# Swaps in an antibody Fv against a YCII-related protein

The target is a YCII-related domain-containing protein from core chlorophytes: MASAAAAPPPTKYFLLEYKYVPDILEKRGPFRAAHIEGAKKQAEAGKMVLGGAFGESPEGALFVFRDTTAEEVEKFVQADPYVQNGLVPSWKIKPYAVVVGPHA

Starting Fv, numbered sequentially along each chain: VH: EVQLVESGGGLVQPGGSLRLSCAASGFTISFRFIHWVRQSPGKGLEWVARIYPSNGNARYADSVKGRFTISADTSKNTAYLQMNSLRAEDTAIYYCSRFPSPRNDSDDYWGQGTLVTVSS VL: DIQMTQSPILLSASVGDRVTITCRASQDIYDVLAWYQQRTNGSPRLLIYSASSLYSGVPSRFSGSRSGTDFTLTISSLQPEDIADYYCQQGYGALYTFGAGTKVEIK

In silico complex, binder last:
């Protein structure tokens, strides 16, 4: 009877994508410092490999988490002042398989 | 096990007030959205309010804005719905819920509901 | 103010039938839509999240799909235990709206 502890689980990554409201630049001011600080704490804890905005306006944000669970990523999302104040109408959390790069 | 238990429902006259409680066990409410959703025979399910208990950030449906207040006491692991200026159309079963849906498959938990009847 | 128009209100079908319930959103909500089941005297239960993703423990005969602002819940082979009310729910932004519901019966 082999135990689960005999084989360490592979590193788990999660992709978190935000969709921003179209007027995010106009609205984010009161919340941006706390939003950035929350992401920085995750990075300092080794839980966030990469985080940034994409698109011209920007359209959204993409975050790569490691050594975590979907539930823990959801807690990050719900703590985010951008989410709490309606600046992120949609987000997705997906398992992410890293096959190339310094984190593979 | 995760449980949400609503209490405080009852019969109240129009214009009256009532406070509902949602006692949580099996998890800490501080860092999760807690919702109130109500259900009446003529309207089905209707979302009422949401709170993030750690900082008190709250959102309300237009139908209750100005009359209802959602709050939480994290030391008691309990959320509340203070209902003022009650109307007959507020008659419903009130559910407390921890749902992240429709966004991902973490944490869909609902209480059994508490009945509020607003009638003279 | 996002409205969800759900149809049909009442659906009668036989065991084994493929049944389809639809919701239309009044504006683009992307895939931020869930489907709930509620049996008589029960609390709501999540079936589908993100328009098409099956919630843990839900039978694989349930599926969801999206075409623009039109969303569909499908039960590929209706079972007796699927007698219930079904609701769509949007959560785009910090506000939430349910459809009016569909009662599913077996004939």
């Amino acid at each position: 009877m082999a135990s689960a502890a005999a084989a360490p689980p592979p590193t788990k990554y999660f992709l978190l994508e935000y969709k921003y409201v179209p007027d995010i630049l106009e609205k984010r001011g009161p919340f941006r410092a706390a939003h950035i600080e929350g992401a920085k704490k995750q990075a300092e804890a080794g839980k966030m490999v990469l985080g940034g905005a994409f698109g011209e306006s920007p359209e959204g944000a993409l975050f790569v988490f490691r050594d975590t669970t979907a539930e823990e990523v959801e807690k990050f999302v719900q703590a985010d002042p951008y989410v709490q104040n309606g600046l992120v109408p949609s987000w997705k959390i997906k398992p992410y398989a890293v096959v190339v790069g310094p984190h593979a | 096990e995760v449980q949400l238990v609503e209490s405080g429902g009852g019969l109240v006259q129009p214009g009256g007030s009532l406070r509902l409680s949602c006692a949580a066990s099996g998890f800490t409410i501080s860092f999760r959205f807690i919702h109130w959703v109500r259900q009446s025979p003529g309207k089905g399910l209707e979302w009422v309010a949401r709170i993030y208990p750690s900082n008190g950030n709250a959102r309300y449906a237009d139908s209750v804005k100005g009359r209802f207040t959602i709050s939480a006491d994290t030391s008691k692991n309990t959320a509340y719905l203070q209902m003022n200026s009650l109307r007959a159309e507020d008659t419903a079963i009130y559910y407390c819920s921890r749902f992240p849906s429709p966004r991902n498959d973490s944490d869909d938990y609902w209480g059994q509901g508490t009945l509020v009847t607003v009638s003279s | 103010d996002i409205q969800m128009t759900q149809s049909p209100i009442l659906l009668s079908a036989s065991v084994g039938d493929r049944v389809t319930i639809t919701c239309r959103a009044s504006q683009d909500i992307y895939d931020v839509l869930a489907w709930y089941q509620q049996r008589t005297n029960g609390s709501p239960r999540l079936l589908i999240y993100s328009a098409s993703s099956l919630y843990s423990g839900v039978p694989s005969r349930f599926s969801g799909s999206r075409s623009g602002t039109d969303f569909t819940l499908t039960i590929s082979s209706l079972q007796p235990e699927d007698i219930a009310d079904y609701y769509c729910q949007q959560g785009y932004g910090a506000l939430y709206t349910f459809g009016a519901g569909t009662k599913v019966e077996i004939k």

Every structure described here, and every gain, loss or tie, is a computed estimate rather than a measurement.

1. VH R32K swaps an arginine in CDR-H1 that only grazes target E71, K75 and Q78. The variant scores far below the starting design, which remains the current lead. No reliable placement on the target emerges. Since lysine keeps the positive charge, the loss may concern arginine's reach or its flat, hydrogen-bonding end, though such faint contacts do not explain its size.

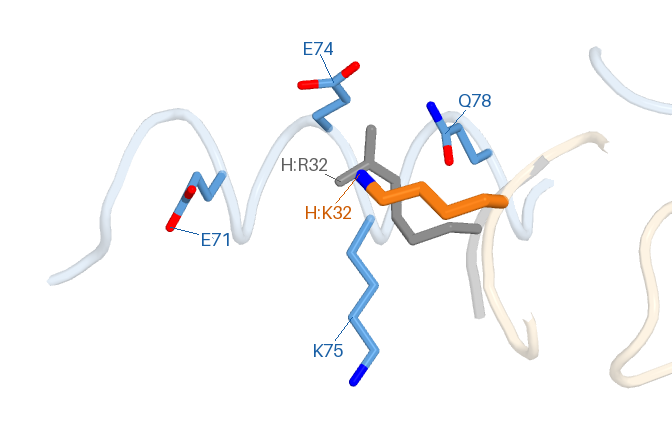
VH R32K beside target E71, E74, K75 and Q78, with the old side chain gray, the new one orange and target residues blue. Only one of the repeated predictions is pictured each time, with dashes for its possible hydrogen bonds; the discussion ignores those that don't recur across predictions.

2. VH F31D replaces a CDR-H1 phenylalanine in marginal contact with target K75 and Q78. This variant is predicted to bind better and becomes the current lead. The aspartate rests against target K75 and forms a salt bridge with it. A carboxylate probably suits this helical lysine better than a hydrophobic ring with little to lean on.

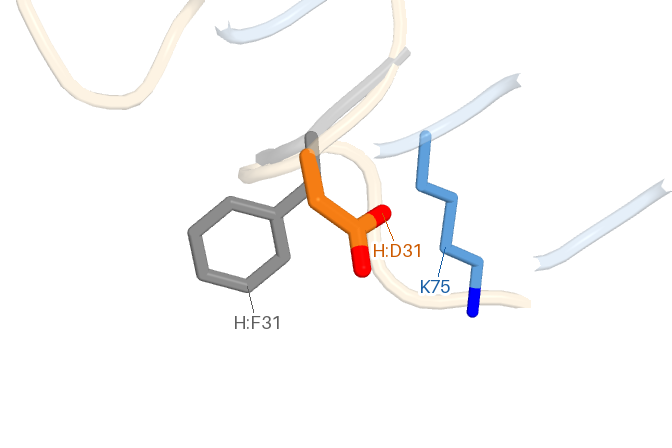
VH F31D with target K75.

3. VH F33W enlarges a CDR-H1 ring that lies against target Q78 and Q84, while its backbone hydrogen-bonds to Q78. It ranks about level with the current lead and is not kept. Tryptophan retains that bond, adds one to the backbone of target Q78, and exchanges contact with Q84 for V83 and W91. The gains and losses seem to cancel.

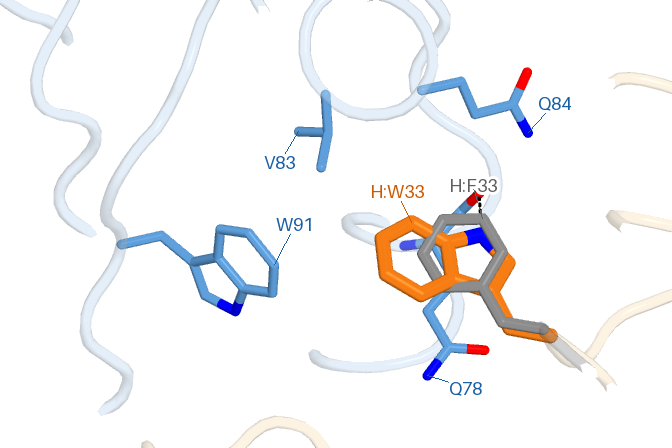
VH F33W among target Q78, V83, Q84 and W91.

4. VL A94V alters a CDR-L3 alanine that brushes target V83, Q84 and G86. The variant ranks higher, and the swap joins VH F31D in the current lead. Valine still meets those target residues only lightly, now along with N85. Its branched side chain may fill space or steady the binder's loop, but the contacts give no clear explanation.

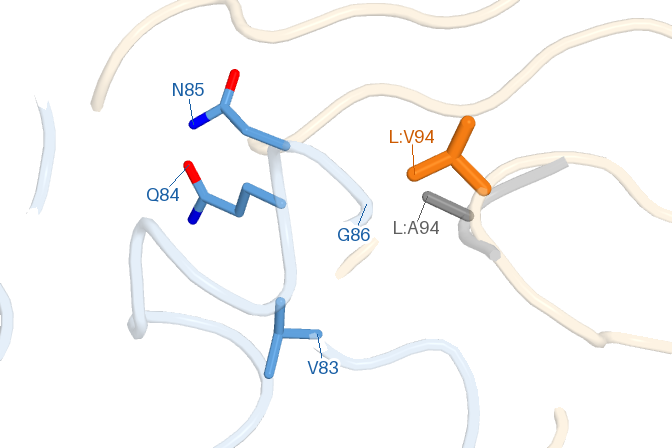
VL A94V near target V83, Q84, N85 and G86.

5. VH Y52L puts leucine in place of a CDR-H2 tyrosine that sits against target Q78, A79 and Q84. Predicted binding is much worse, so the tyrosine stays. The complex cannot be modelled with confidence. Leucine is hydrophobic but shorter and branched, and it probably cannot cover this helical surface as a flat ring does.

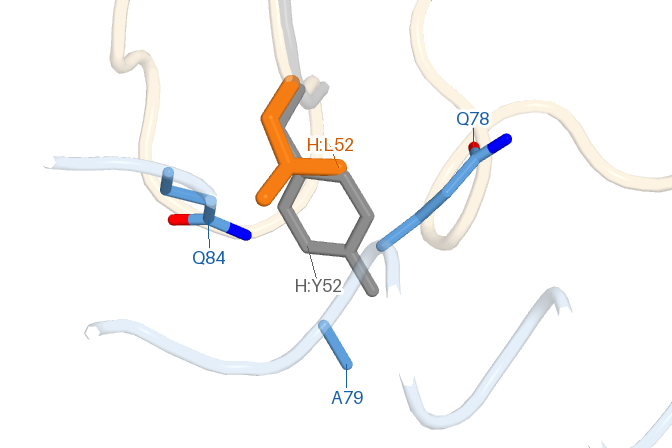
VH Y52L overlaid on the earlier design's pose, with target Q78, A79 and Q84.

6. VL G91Y adds an aromatic side chain at a CDR-L3 glycine that just reaches target P89. The variant ranks far lower than the current lead and is dropped. Its position on the target is uncertain. The ring may crowd neighboring binder loops, or this loop may need a backbone shape that glycine adopts most easily.

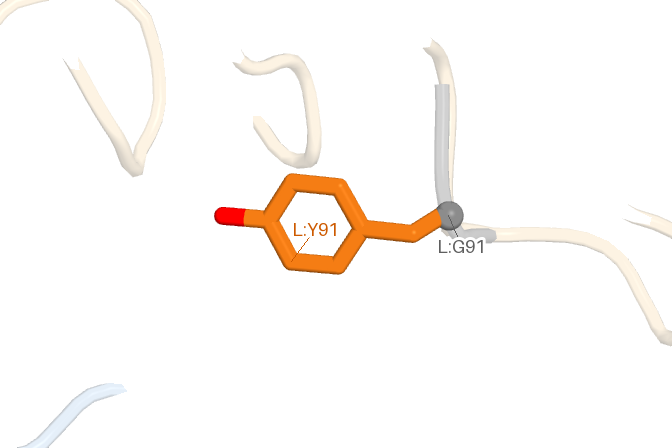
VL G91Y overlaid on the earlier design's pose, with no target residue near enough to draw.

7. VH R50Q changes a CDR-H2 arginine that hydrogen-bonds to the backbone of target Q84. It scores far below the current lead, which keeps its arginine. There is no dependable model of the new contacts. Glutamine can also donate hydrogen bonds, but it is shorter and uncharged, so it may fail to reach or hold the target backbone.

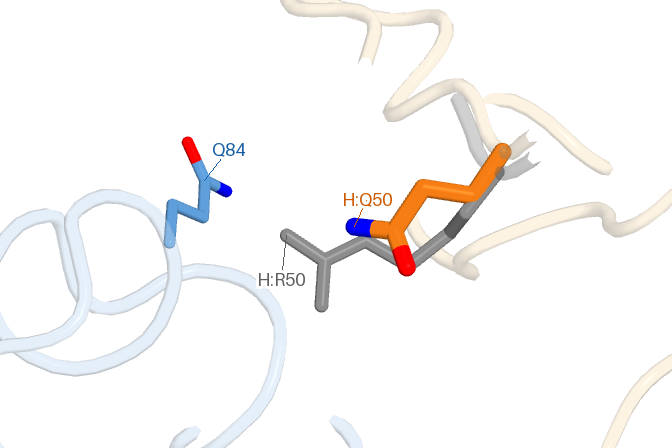
VH R50Q superposed on the earlier design's pose, beside target Q84.

8. VL D31E lengthens a CDR-L1 aspartate that forms a salt bridge with target K92. Predicted binding is essentially unchanged, and the aspartate is retained. Glutamate lies against target K92 without the salt bridge and hydrogen-bonds to S90 on the same strand. These contacts, with a negative charge still near the lysine, plausibly make up the difference.

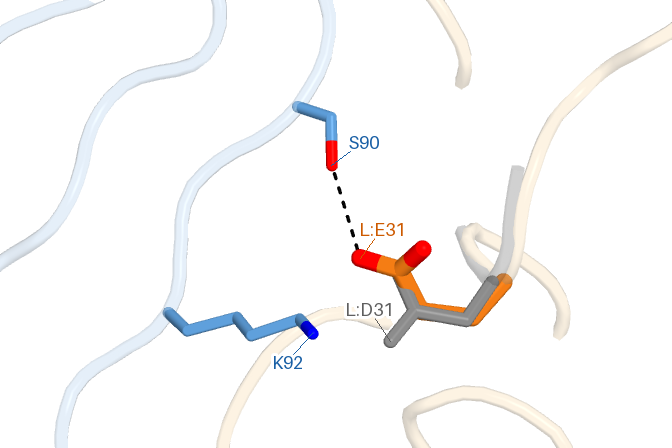
VL D31E with target S90 and K92.

9. VH D107F replaces a CDR-H3 aspartate that sits close to the like charge of target E71. The variant is predicted to bind far worse and is set aside. It yields no trustworthy bound arrangement. Any relief from repulsion is apparently outweighed, perhaps because the aspartate supports the shape of CDR-H3 or because a bulky ring does not fit there.

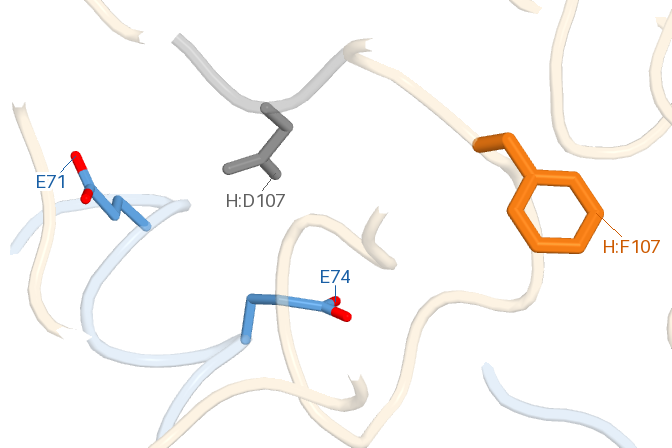
VH D107F overlaid on the earlier design's pose, near target E71 and E74.

10. VH R50L puts a nonpolar side chain at the CDR-H2 arginine that bonds to the backbone of target Q84. This ranks far lower, leaving the current lead as it is. The binder again lacks a reliable placement. Leucine's side chain cannot form the hydrogen bond, and together with the glutamine result this suggests a need for a long, positively charged donor.

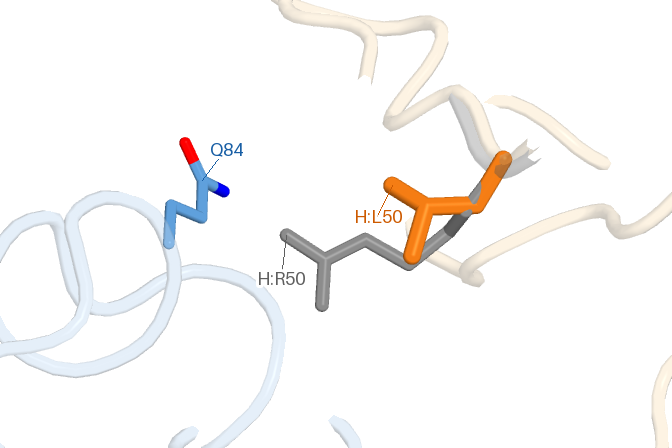
VH R50L superposed on the earlier design's pose, with target Q84.

11. VH Y52S trades the CDR-H2 tyrosine covering target Q78, A79 and Q84 for a small polar residue. The variant scores far below the current lead and is not carried forward. How it would sit on the target is unresolved. Neither serine's hydroxyl nor leucine's hydrophobic bulk substitutes for tyrosine, which points to the broad ring as the likely requirement.

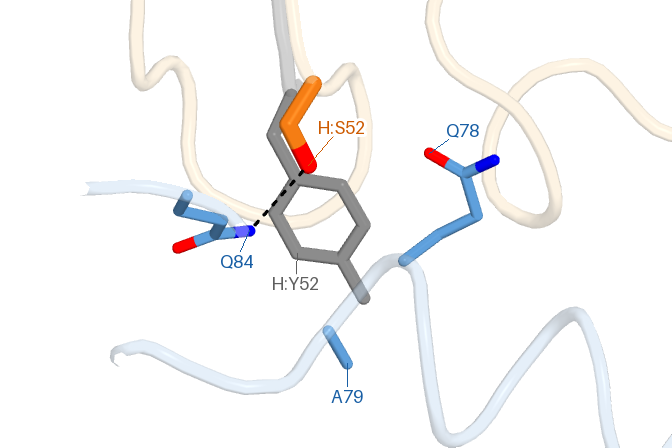
VH Y52S with target Q78, A79 and Q84.

12. VL D31N turns the CDR-L1 aspartate paired with target K92 into its neutral amide. Binding is predicted to be much worse, and the swap is discarded. No convincing complex is found. Asparagine preserves size, whereas the tolerated glutamate preserves charge, so negative charge near target K92 appears to matter more than exact geometry.

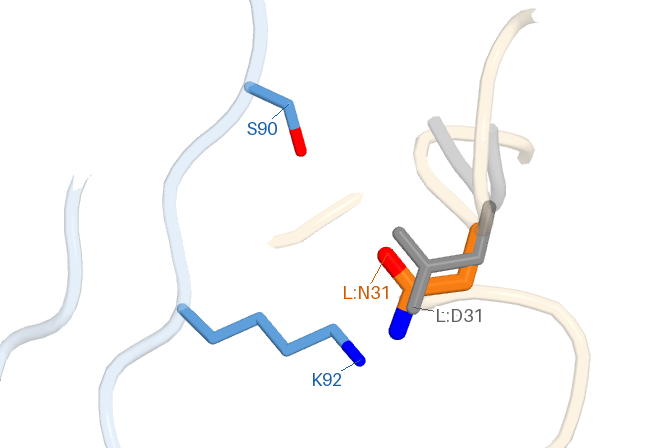
VL D31N overlaid on the earlier design's pose, beside target S90 and K92.

13. VH D31P replaces the CDR-H1 aspartate from variant 2, which leans on target K75 and forms a salt bridge with it. The variant ranks lower, so the aspartate stays. Proline only skims target K75 and Q78, while elsewhere VH R59 gains a hydrogen bond to target N85. That bond apparently does not repay the lost charge pairing, which the original phenylalanine also lacks.

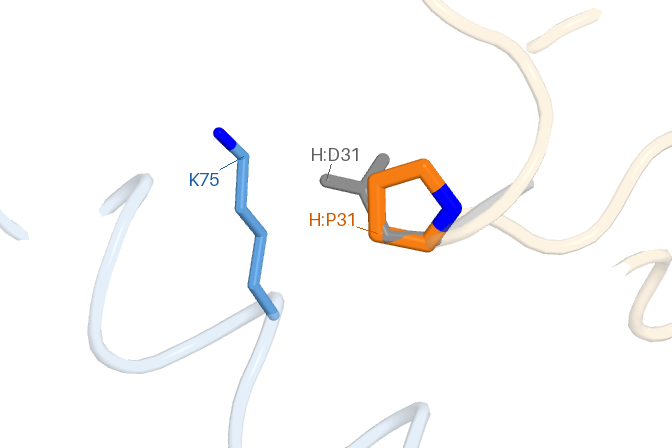
VH D31P next to target K75.

14. VH R32Y changes the CDR-H1 arginine that, in the current lead, forms a salt bridge with target E71 and lies along K75. The two designs score about the same, and arginine is kept. Tyrosine hydrogen-bonds to target E71 and preserves the K75 contact, and VH D107 is no longer close to the like charge of E71. Given the lysine result, a long side chain with a flat, polar end may count for more here than positive charge.

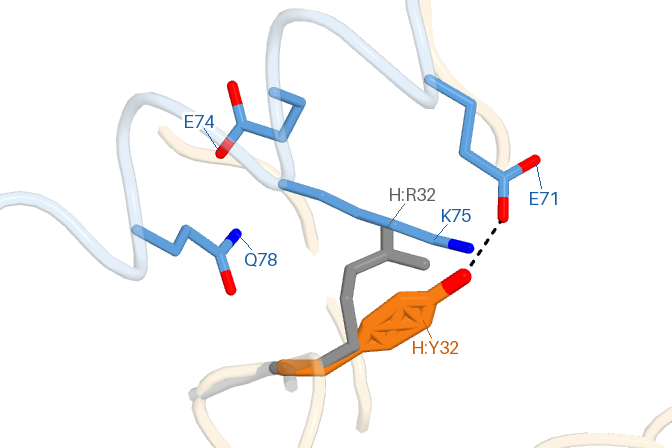
VH R32Y among target E71, E74, K75 and Q78.

15. VH F33L substitutes leucine for the CDR-H1 phenylalanine that contacts target Q78 and Q84 and bonds to Q78 through its backbone. The variant ranks far lower and is not adopted. Leucine keeps the interactions with target Q78 but loses Q84, while VH R59 picks up a hydrogen bond to target N85. Tryptophan also gives up target Q84 but finds other partners, so the position probably needs the wide coverage of an aromatic ring.

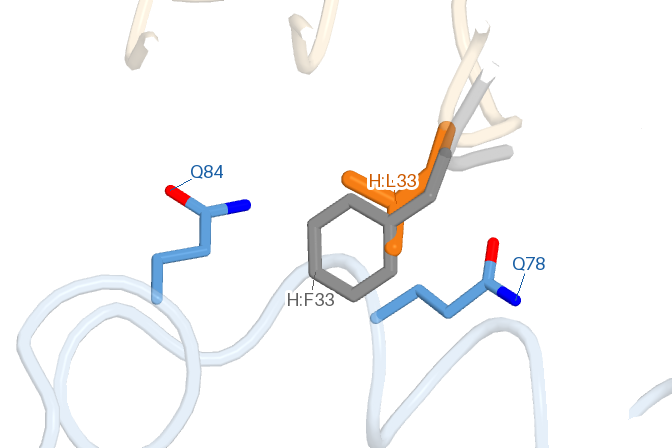
VH F33L with target Q78 and Q84.

16. VL Y30D swaps a CDR-L1 tyrosine that rests against target K19. Scoring above the current lead, this variant takes its place. Aspartate keeps contact with target K19 and adds a salt bridge to it, and it also touches and hydrogen-bonds to target S90. The gain likely comes from giving both the lysine's charge and the serine's hydroxyl a partner on these strands.

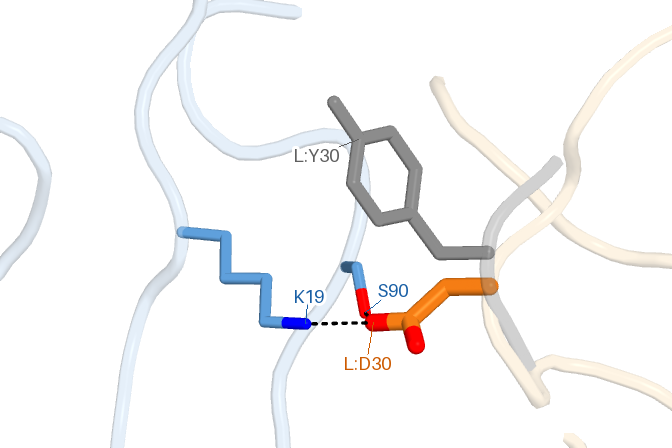
VL Y30D beside target K19 and S90.

17. VH S101Y enlarges a CDR-H3 serine that sits against target W91. Predicted binding is about the same, and the serine remains. Tyrosine makes no persistent contact with the target. Its ring may point away from the interface, and the tie suggests that the serine's contact contributes little.

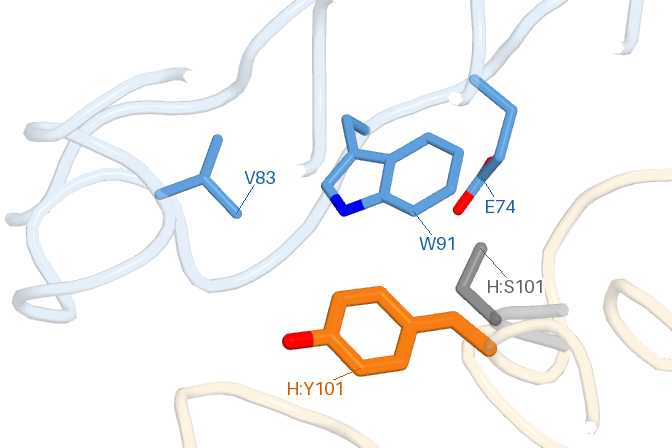
VH S101Y with target E74, V83 and W91.

The best design overall is variant 16, which carries VH F31D, VL A94V and VL Y30D. It is predicted to bind far better than the starting Fv, and its interface is modelled with confidence.

Final Fv: VH: EVQLVESGGGLVQPGGSLRLSCAASGFTISDRFIHWVRQSPGKGLEWVARIYPSNGNARYADSVKGRFTISADTSKNTAYLQMNSLRAEDTAIYYCSRFPSPRNDSDDYWGQGTLVTVSS VL: DIQMTQSPILLSASVGDRVTITCRASQDIDDVLAWYQQRTNGSPRLLIYSASSLYSGVPSRFSGSRSGTDFTLTISSLQPEDIADYYCQQGYGVLYTFGAGTKVEIK

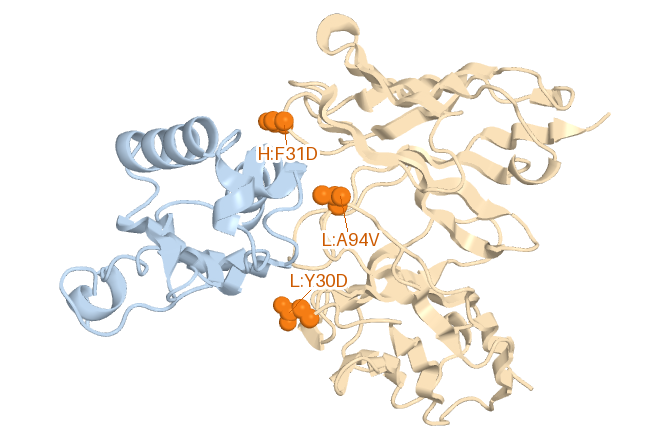
The whole final complex, with the target pale blue, the binder pale orange and the side chains that differ from the start as orange spheres.

Against this target, the predictions favor acidic side chains facing its lysines: VH D31 at target K75, VL D30 at target K19 and VL D31 at target K92. Aspartate improves on an aromatic residue at the first two positions. At the third, glutamate serves about as well as aspartate, but neutral asparagine does not.

On the helical surface around target Q78 and Q84, they favor aromatic rings, namely phenylalanine or tryptophan at VH 33 and tyrosine at VH 52, with arginine at VH 50 to reach the target backbone. VH 32 takes arginine or tyrosine beside target E71, and VL 94 does better with valine than alanine. The modelled interface also includes hydrogen bonds from VH R103 and VL G93 to the target backbone around P89, and from VH N104 to target E74, though no swap tests them.

The predictions argue against leucine at VH 33, leucine or serine at VH 52, shorter neutral residues at VH 50 and lysine at VH 32. They also disfavor bulky rings in place of VL G91 or VH D107, even though the contacts make those residues look easy to replace.